The target was 5-carboxymethyl-2-hydroxymuconate Delta-isomerase from Pseudomonas aeruginosa.

Target sequence: MPHLVIEATANLRLETSPGELLEQANAALFASGQFGEADIKSRFVTLEAYRQGTAAVERAYLHACLSILDGRDAATRQALGESLCEVLAGAVAGGGEEGVQVSGGEEGVQV

Starting binder sequence: GKIVQFHTAIFQNKETGKLVILQAEVVIEKDDEEEEEPVIGRLRLKGDEDEVEEYLEAFLELIKESIEQ

All structures and effects on binding came from comparing computed predictions, and none was measured.

## Trial 1: Glu25Asp and Arg44Ile

In the starting design, the first reference, binder Glu25 formed a salt bridge with target Arg77, and binder Arg44 lay against target Glu82, Cys85 and Gln101. With Glu25Asp and Arg44Ile, predicted binding held steady, so the reference stayed. The shorter Asp25 still reached the arginine, while Ile44 touched only Gln101. Keeping the charge pair may have mattered more than the lost packing.

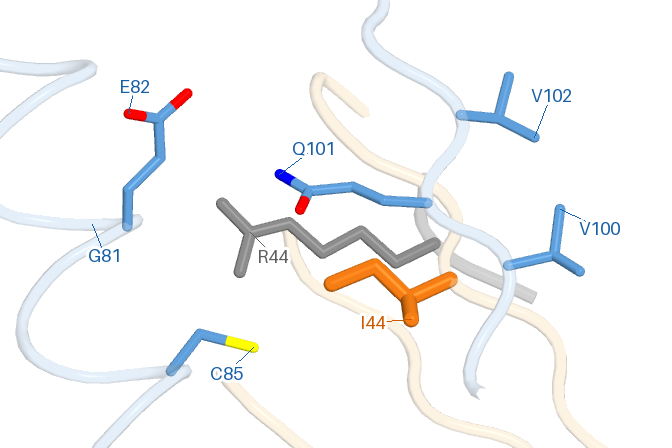
Arg44Ile near target Glu82, Cys85 and Gln101, with the old side chain gray, the new one orange and target residues blue. Here and below, any dashes link polar atoms that lie close in one sampled model; the description keeps to bonds found in a majority of the models.

## Trial 2: Phe6Ile and Lys46Tyr

Phe6, on the binder's first strand, paired backbones with target Leu66 and rested against Leu66, Ile68, Arg77 and Gly81. Binder Lys46 touched target Glu98. For Phe6Ile with Lys46Tyr, the predicted verdict was neutral, and neither was kept. Ile6 held the backbone bond but lost Ile68 and Gly81. Tyr46 met target Gln101 and binder Thr8 gained target Cys85, which may have offset those losses.

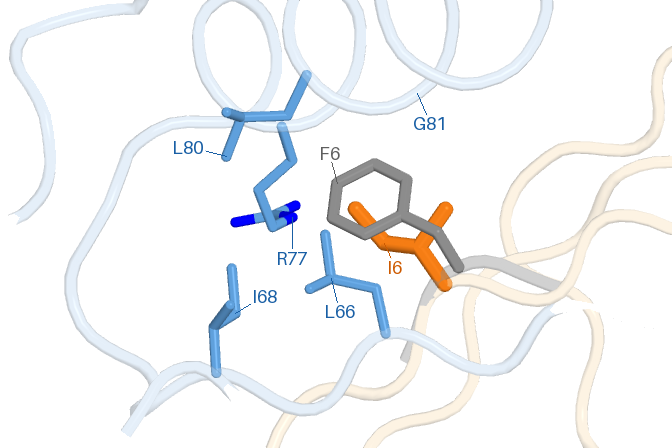
Phe6Ile among target Leu66, Ile68, Arg77 and Gly81.

## Trial 3: Pro38Ala and Lys46His

Both edits fell on the binder's third strand, where Pro38 had no lasting target contact and Lys46 touched target Glu98. Pro38Ala with Lys46His was predicted to be favorable for binding, and this design became the reference.

Ala38 formed a backbone hydrogen bond with target Val111, and His46 lay against target Gln101 and bonded to its backbone. Binder Arg44 also gained a salt bridge with target Glu82. Proline lacks a backbone NH, so removing it plausibly helped the strand pair with the target's C-terminal tail, though either edit could have driven the gain.

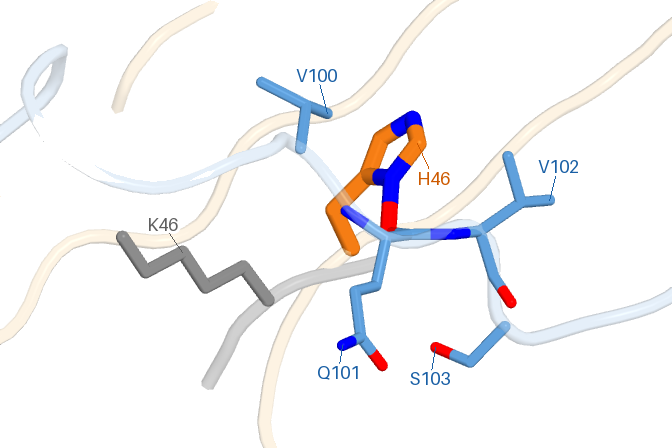
Lys46His beside target Val100, Gln101 and Val102, with the old binder laid onto the new pose.

## Trial 4: Ile40Leu and Ser66Leu

Binder Ile40 paired backbones with target Val109 and nestled against Val109 and Val111. Ser66, on the binder's helix, only grazed target His63 and Cys65. Ile40Leu and Ser66Leu made the binder less sticky in the prediction and were dropped. Leu40 lost the backbone bond and Val111, while Leu66 merely brushed His63. Isoleucine, branched close to the backbone, suits strands better than leucine, which may explain the loosened tail, but the helix edit could also have contributed.

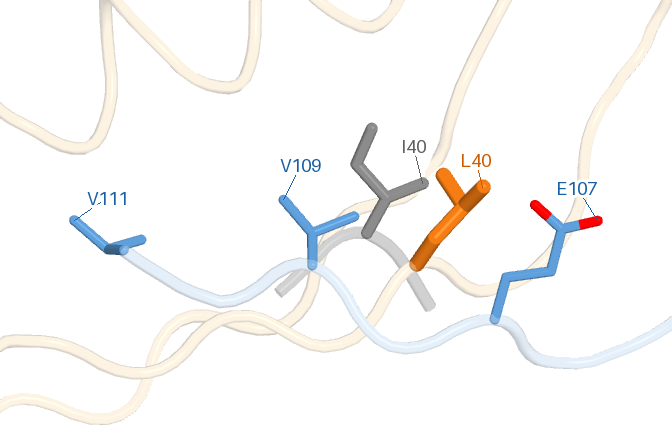
Ile40Leu beside target Val109 and Val111.

## Trial 5: Glu15Asn and Glu54Thr

Glu15, in a binder loop, touched target Val57, and Glu54, on the binder's helix, formed a salt bridge with target Arg59. When Glu15Asn and Glu54Thr were tried, modelled binding stayed level, and the reference stood. Asn15 added hydrogen bonds to the backbone of target Ala56 and Glu58, while Thr54 gave up the bridge. The changes may have cancelled, or both may have been worth little.

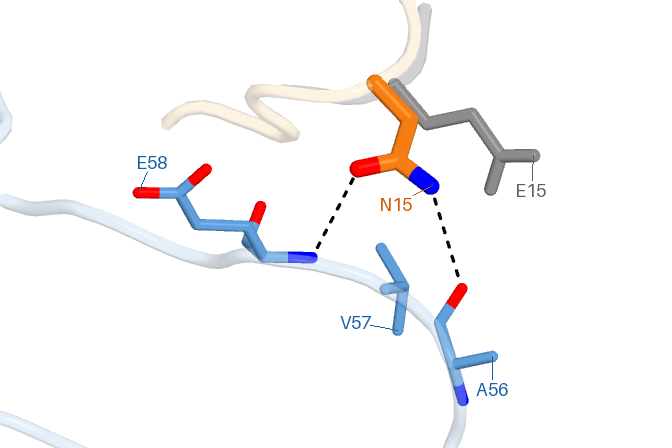
Glu15Asn beside target Ala56, Val57 and Glu58.

## Trial 6: Gln12Val and Arg42Leu

Binder Gln12 paired backbones with target Ala60 and touched Leu12, while binder Arg42 only skimmed target Gln78 and Glu106. Gln12Val with Arg42Leu seemed binding-neutral in the prediction and was set aside. Val12 kept both contacts and added packing against Ala60, and Leu42 hardly reached the target. Position 12 probably worked mainly through its backbone, which valine supplied equally well.

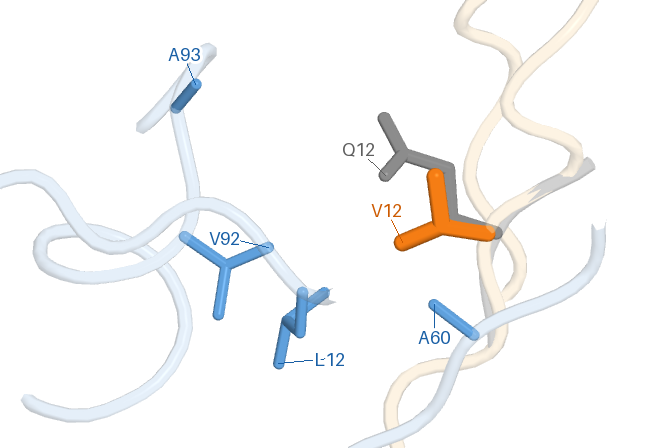
Gln12Val near target Leu12 and Ala60.

## Trial 7: Leu19Arg and Ser66Ala

Leu19, on the binder's second strand, leaned on target Val92, and binder Ser66 grazed target His63 and Cys65. With Leu19Arg and Ser66Ala, expected binding was about the same, leaving the reference in place. Arg19 traded the hydrophobic contact for a hydrogen bond to the backbone of target Ala89, apparently an even exchange. Ala66 remained as marginal as the serine.

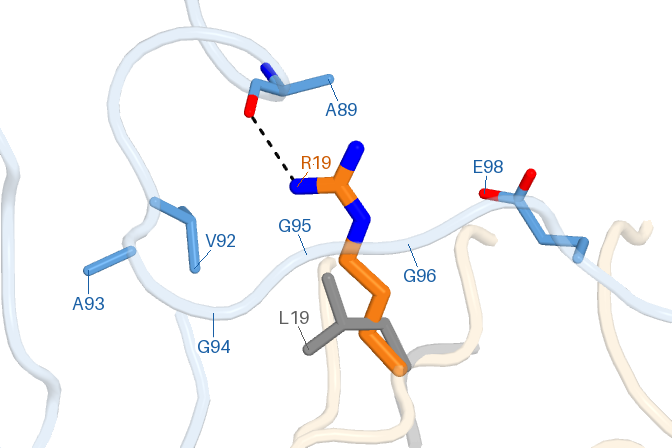
Leu19Arg near target Ala89 and Val92.

## Trial 8: Thr8Ile and Gly41Thr

Thr8, midway along the binder's first strand, paired backbones with target Ala64 and touched Leu88. Binder Gly41 only brushed target Glu107. The computed verdict on Thr8Ile with Gly41Thr was favorable, and both joined the reference.

Ile8 kept the backbone bond and pressed against Leu84, Cys85 and Leu88 on a target helix. Isoleucine retains threonine's strand-friendly branching but replaces the hydroxyl with hydrocarbon, a natural match for this nonpolar patch. Thr41 made no stable target contact, so Ile8 was the likelier cause, although threonine might have steadied the binder's third strand.

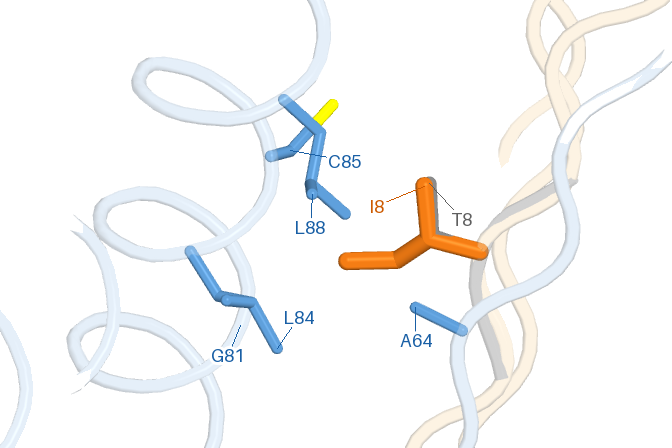
Thr8Ile against target Ala64, Leu84, Cys85 and Leu88.

## Trial 9: Phe6Leu and Gly47Ala

Binder Phe6 now touched target Leu66, Ile68, Arg77, Leu80 and Gly81, while Gly47, in a binder loop, had no persistent contact. Phe6Leu with Gly47Ala was computed to be unfavorable for binding and was discarded. Leu6 kept only its packing and backbone bond with Leu66, and Ala47 gained nothing. Underfilling the pocket was a plausible cause. However, isoleucine had been tolerated there in an earlier design with a different partner edit, so losing the loop's glycine may also have mattered.

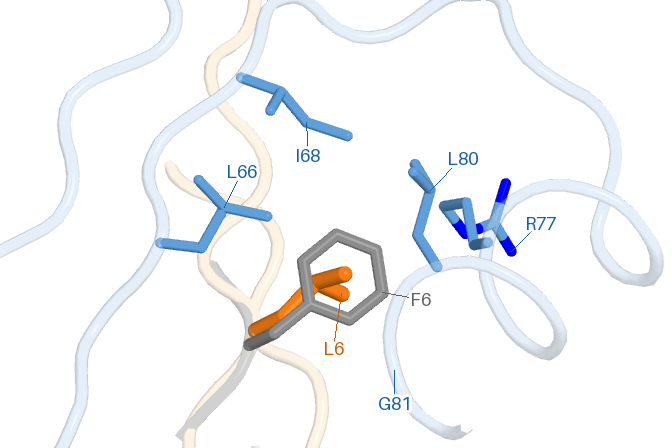
Phe6Leu among target Leu66, Ile68, Arg77, Leu80 and Gly81.

## Trial 10: Ala9Trp and Leu45Ile

Binder Ala9, on the first strand, scarcely met target Leu62 and His63, and binder Leu45, on the third, had no regular contact. Ala9Trp and Leu45Ile left the binder less sticky in the model, and neither was retained. Trp9 lay against target Tyr61 and His63, and Ile45 paired backbones with target Val102. Yet the binder's own Leu62 lost its hold on Tyr61 and His63, suggesting that the bulky tryptophan displaced an existing contact.

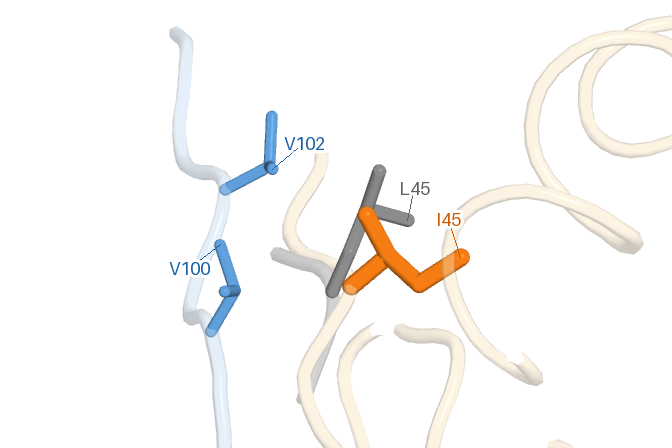
Leu45Ile near target Val100 and Val102.

## Trial 11: His46Glu and Glu65Arg

In the current reference, neither binder His46 nor Glu65, on the binder's helix, held a consistent target contact. When His46Glu and Glu65Arg were tried, predicted binding dropped, so the reference stayed. Glu46 just grazed target Val100, and Arg65 found no partner. The contacts did not explain the loss, although repulsion between Glu46 and nearby target Glu97 and Glu98 was one possibility.

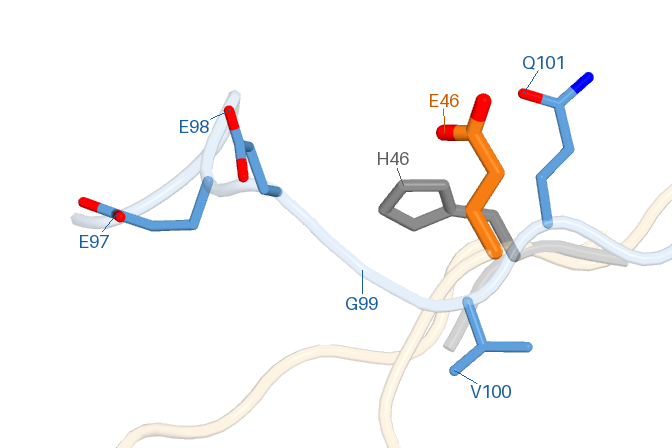
His46Glu near target Glu97, Glu98 and Val100.

## Trial 12: Lys14Gly and His46Arg

Binder Lys14, in a loop, hydrogen-bonded to the backbones of target Asn11 and Glu58 and lay along Glu58, Arg59 and Ala60. Binder His46 still lacked a partner. Lys14Gly with His46Arg appeared neutral for modelled binding and was not adopted. Gly14 kept only the backbone bond to Glu58, while Arg46 formed a salt bridge with target Glu86. That bridge, with new contacts from binder Gln12, may have compensated for the missing lysine.

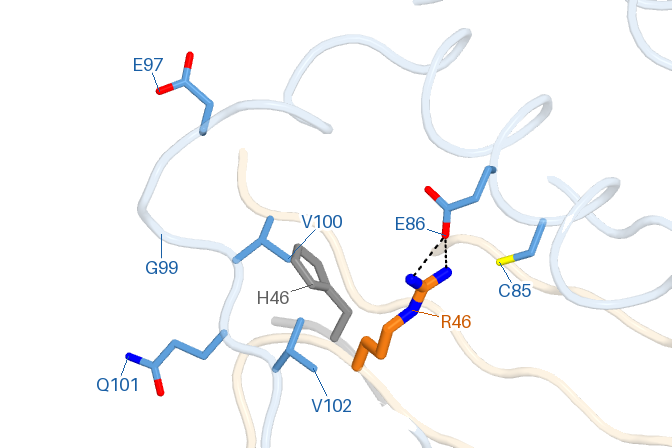
His46Arg near target Glu86, Glu97 and Gln101.

## Trial 13: Phe6Met and Glu25Leu

Binder Phe6 filled its pocket between target strand and helix, and binder Glu25 both touched target Arg77 and formed a salt bridge with it. With Phe6Met and Glu25Leu, predicted binding weakened, and both were dropped. Met6 kept Leu66, Arg77 and Leu80 but lost Ile68 and Gly81. Leu25 still touched Arg77 but could not pair with its charge. Either loss could have been responsible, though the earlier tolerance of Asp25 fitted a preference for an acid there.

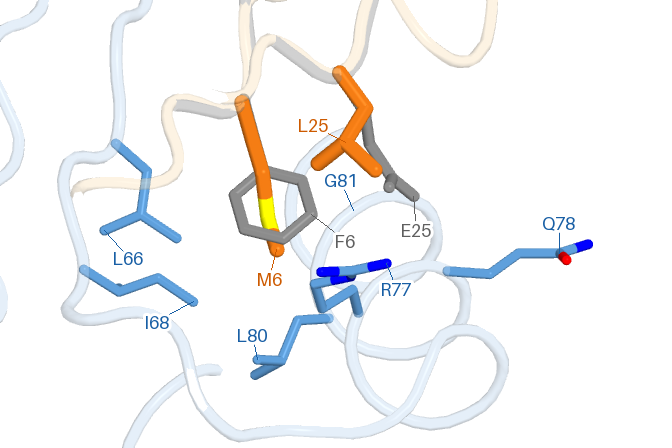
Phe6Met and Glu25Leu around target Leu66, Ile68, Arg77, Leu80 and Gly81.

## Trial 14: Glu15Trp and Arg42Gln

Binder Glu15 rested on target Val57, and binder Arg42 now touched target Gln78. The predicted verdict on Glu15Trp with Arg42Gln was neutral, and the reference was unchanged. Trp15 spread across Ala56 and Val57, while Gln42 lost steady contact. Since Asn15 and Leu42 had also been tolerated, neither position seemed to demand a particular chemistry.

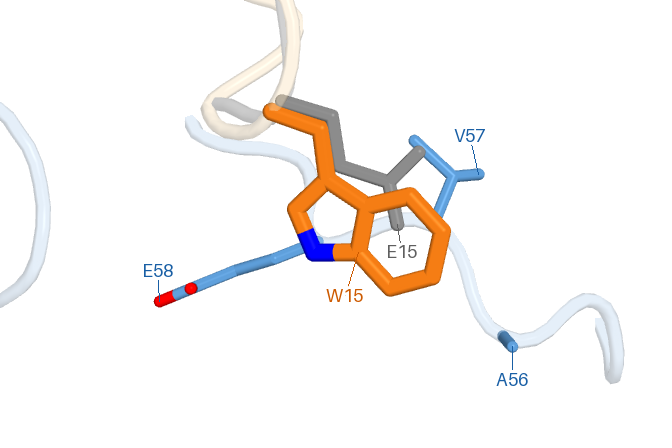
Glu15Trp beside target Ala56 and Val57.

## Trial 15: Gln12Tyr and Leu45Trp

Binder Gln12 touched target Leu12 and paired backbones with Ala60, while binder Leu45 had no lasting contact. Gln12Tyr with Leu45Trp was predicted to be neutral for binding and was not carried forward. Tyr12 reproduced the glutamine's contacts. Trp45 lay along target Ser103 to Glu106 and formed backbone bonds with Ser103 and Gly104. These additions brought no net gain, perhaps because pinning down a glycine-rich tail costs conformational freedom.

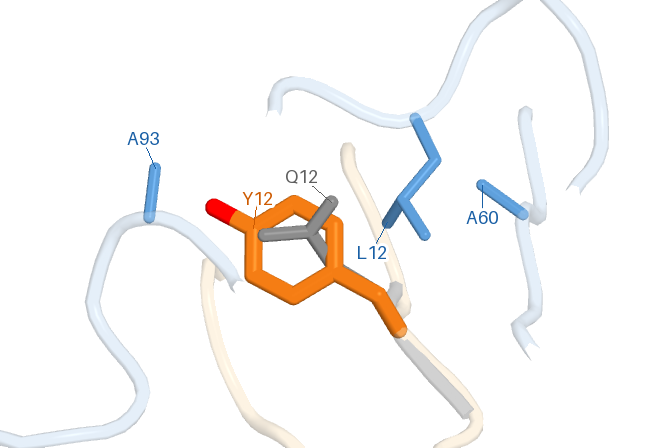
Gln12Tyr near target Leu12 and Ala60.

## Trial 16: Lys2Asn and Glu54Trp

Binder Lys2 touched target Asp70 and paired backbones with it, and binder Glu54 held its salt bridge to target Arg59. Lys2Asn and Glu54Trp rendered the binder less sticky in the prediction and were discarded. Asn2 kept both contacts, while Trp54 lay against target Gln52 and Arg59 without the bridge. Thr54 had lost that bridge with no net penalty, so tryptophan's bulk, or removing a positive charge beside Asp70, seemed more likely to blame.

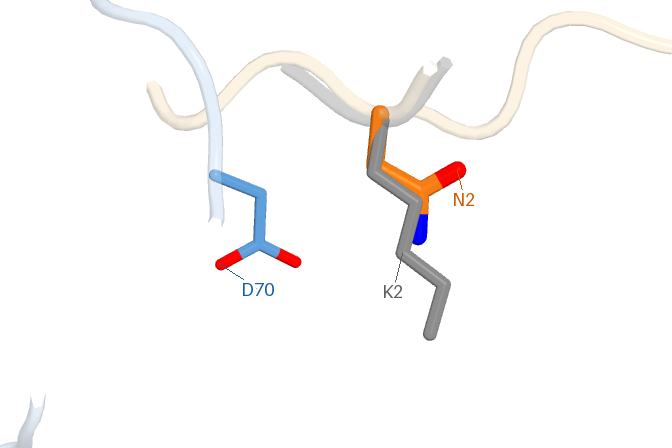
Lys2Asn beside target Asp70.

## What the target wants from a binder

The best design came from trial 8 and carried Thr8Ile, Pro38Ala, Gly41Thr and Lys46His. It was predicted to bind better than the start, with a confidently modelled interface.

Final binder sequence: GKIVQFHIAIFQNKETGKLVILQAEVVIEKDDEEEEEAVITRLRLHGDEDEVEEYLEAFLELIKESIEQ

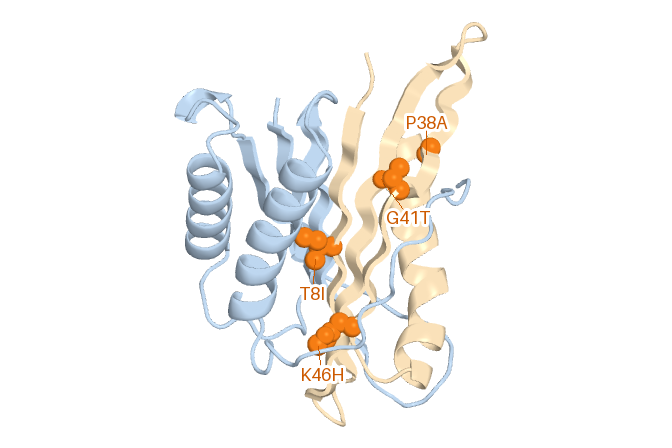
The whole final complex, with the target pale blue, the binder pale orange and side chains that differ from the start as orange spheres.

The predictions favored a binder that extended the target's sheet, with positions 4, 6, 8, 10 and 12 pairing backbones with target Ile68, Leu66, Ala64, Leu62 and Ala60. They favored hydrophobic side chains facing the neighboring target helix: phenylalanine at 6, which reached further than its replacements, and isoleucines at 8 and 10. An acid at binder position 25 suited target Arg77, and binder Leu62 covered target Tyr61 and His63. On the third strand, they favored Ile40 and no proline at 38, while binder positions 12, 15 and 42 tolerated varied side chains.

Edits to avoid, on these predictions, were leucine or methionine at 6, leucine at 25 or 40, tryptophan at 9 or 54, and glutamate at 46. Each was tested alongside another edit, so its individual cost remained uncertain.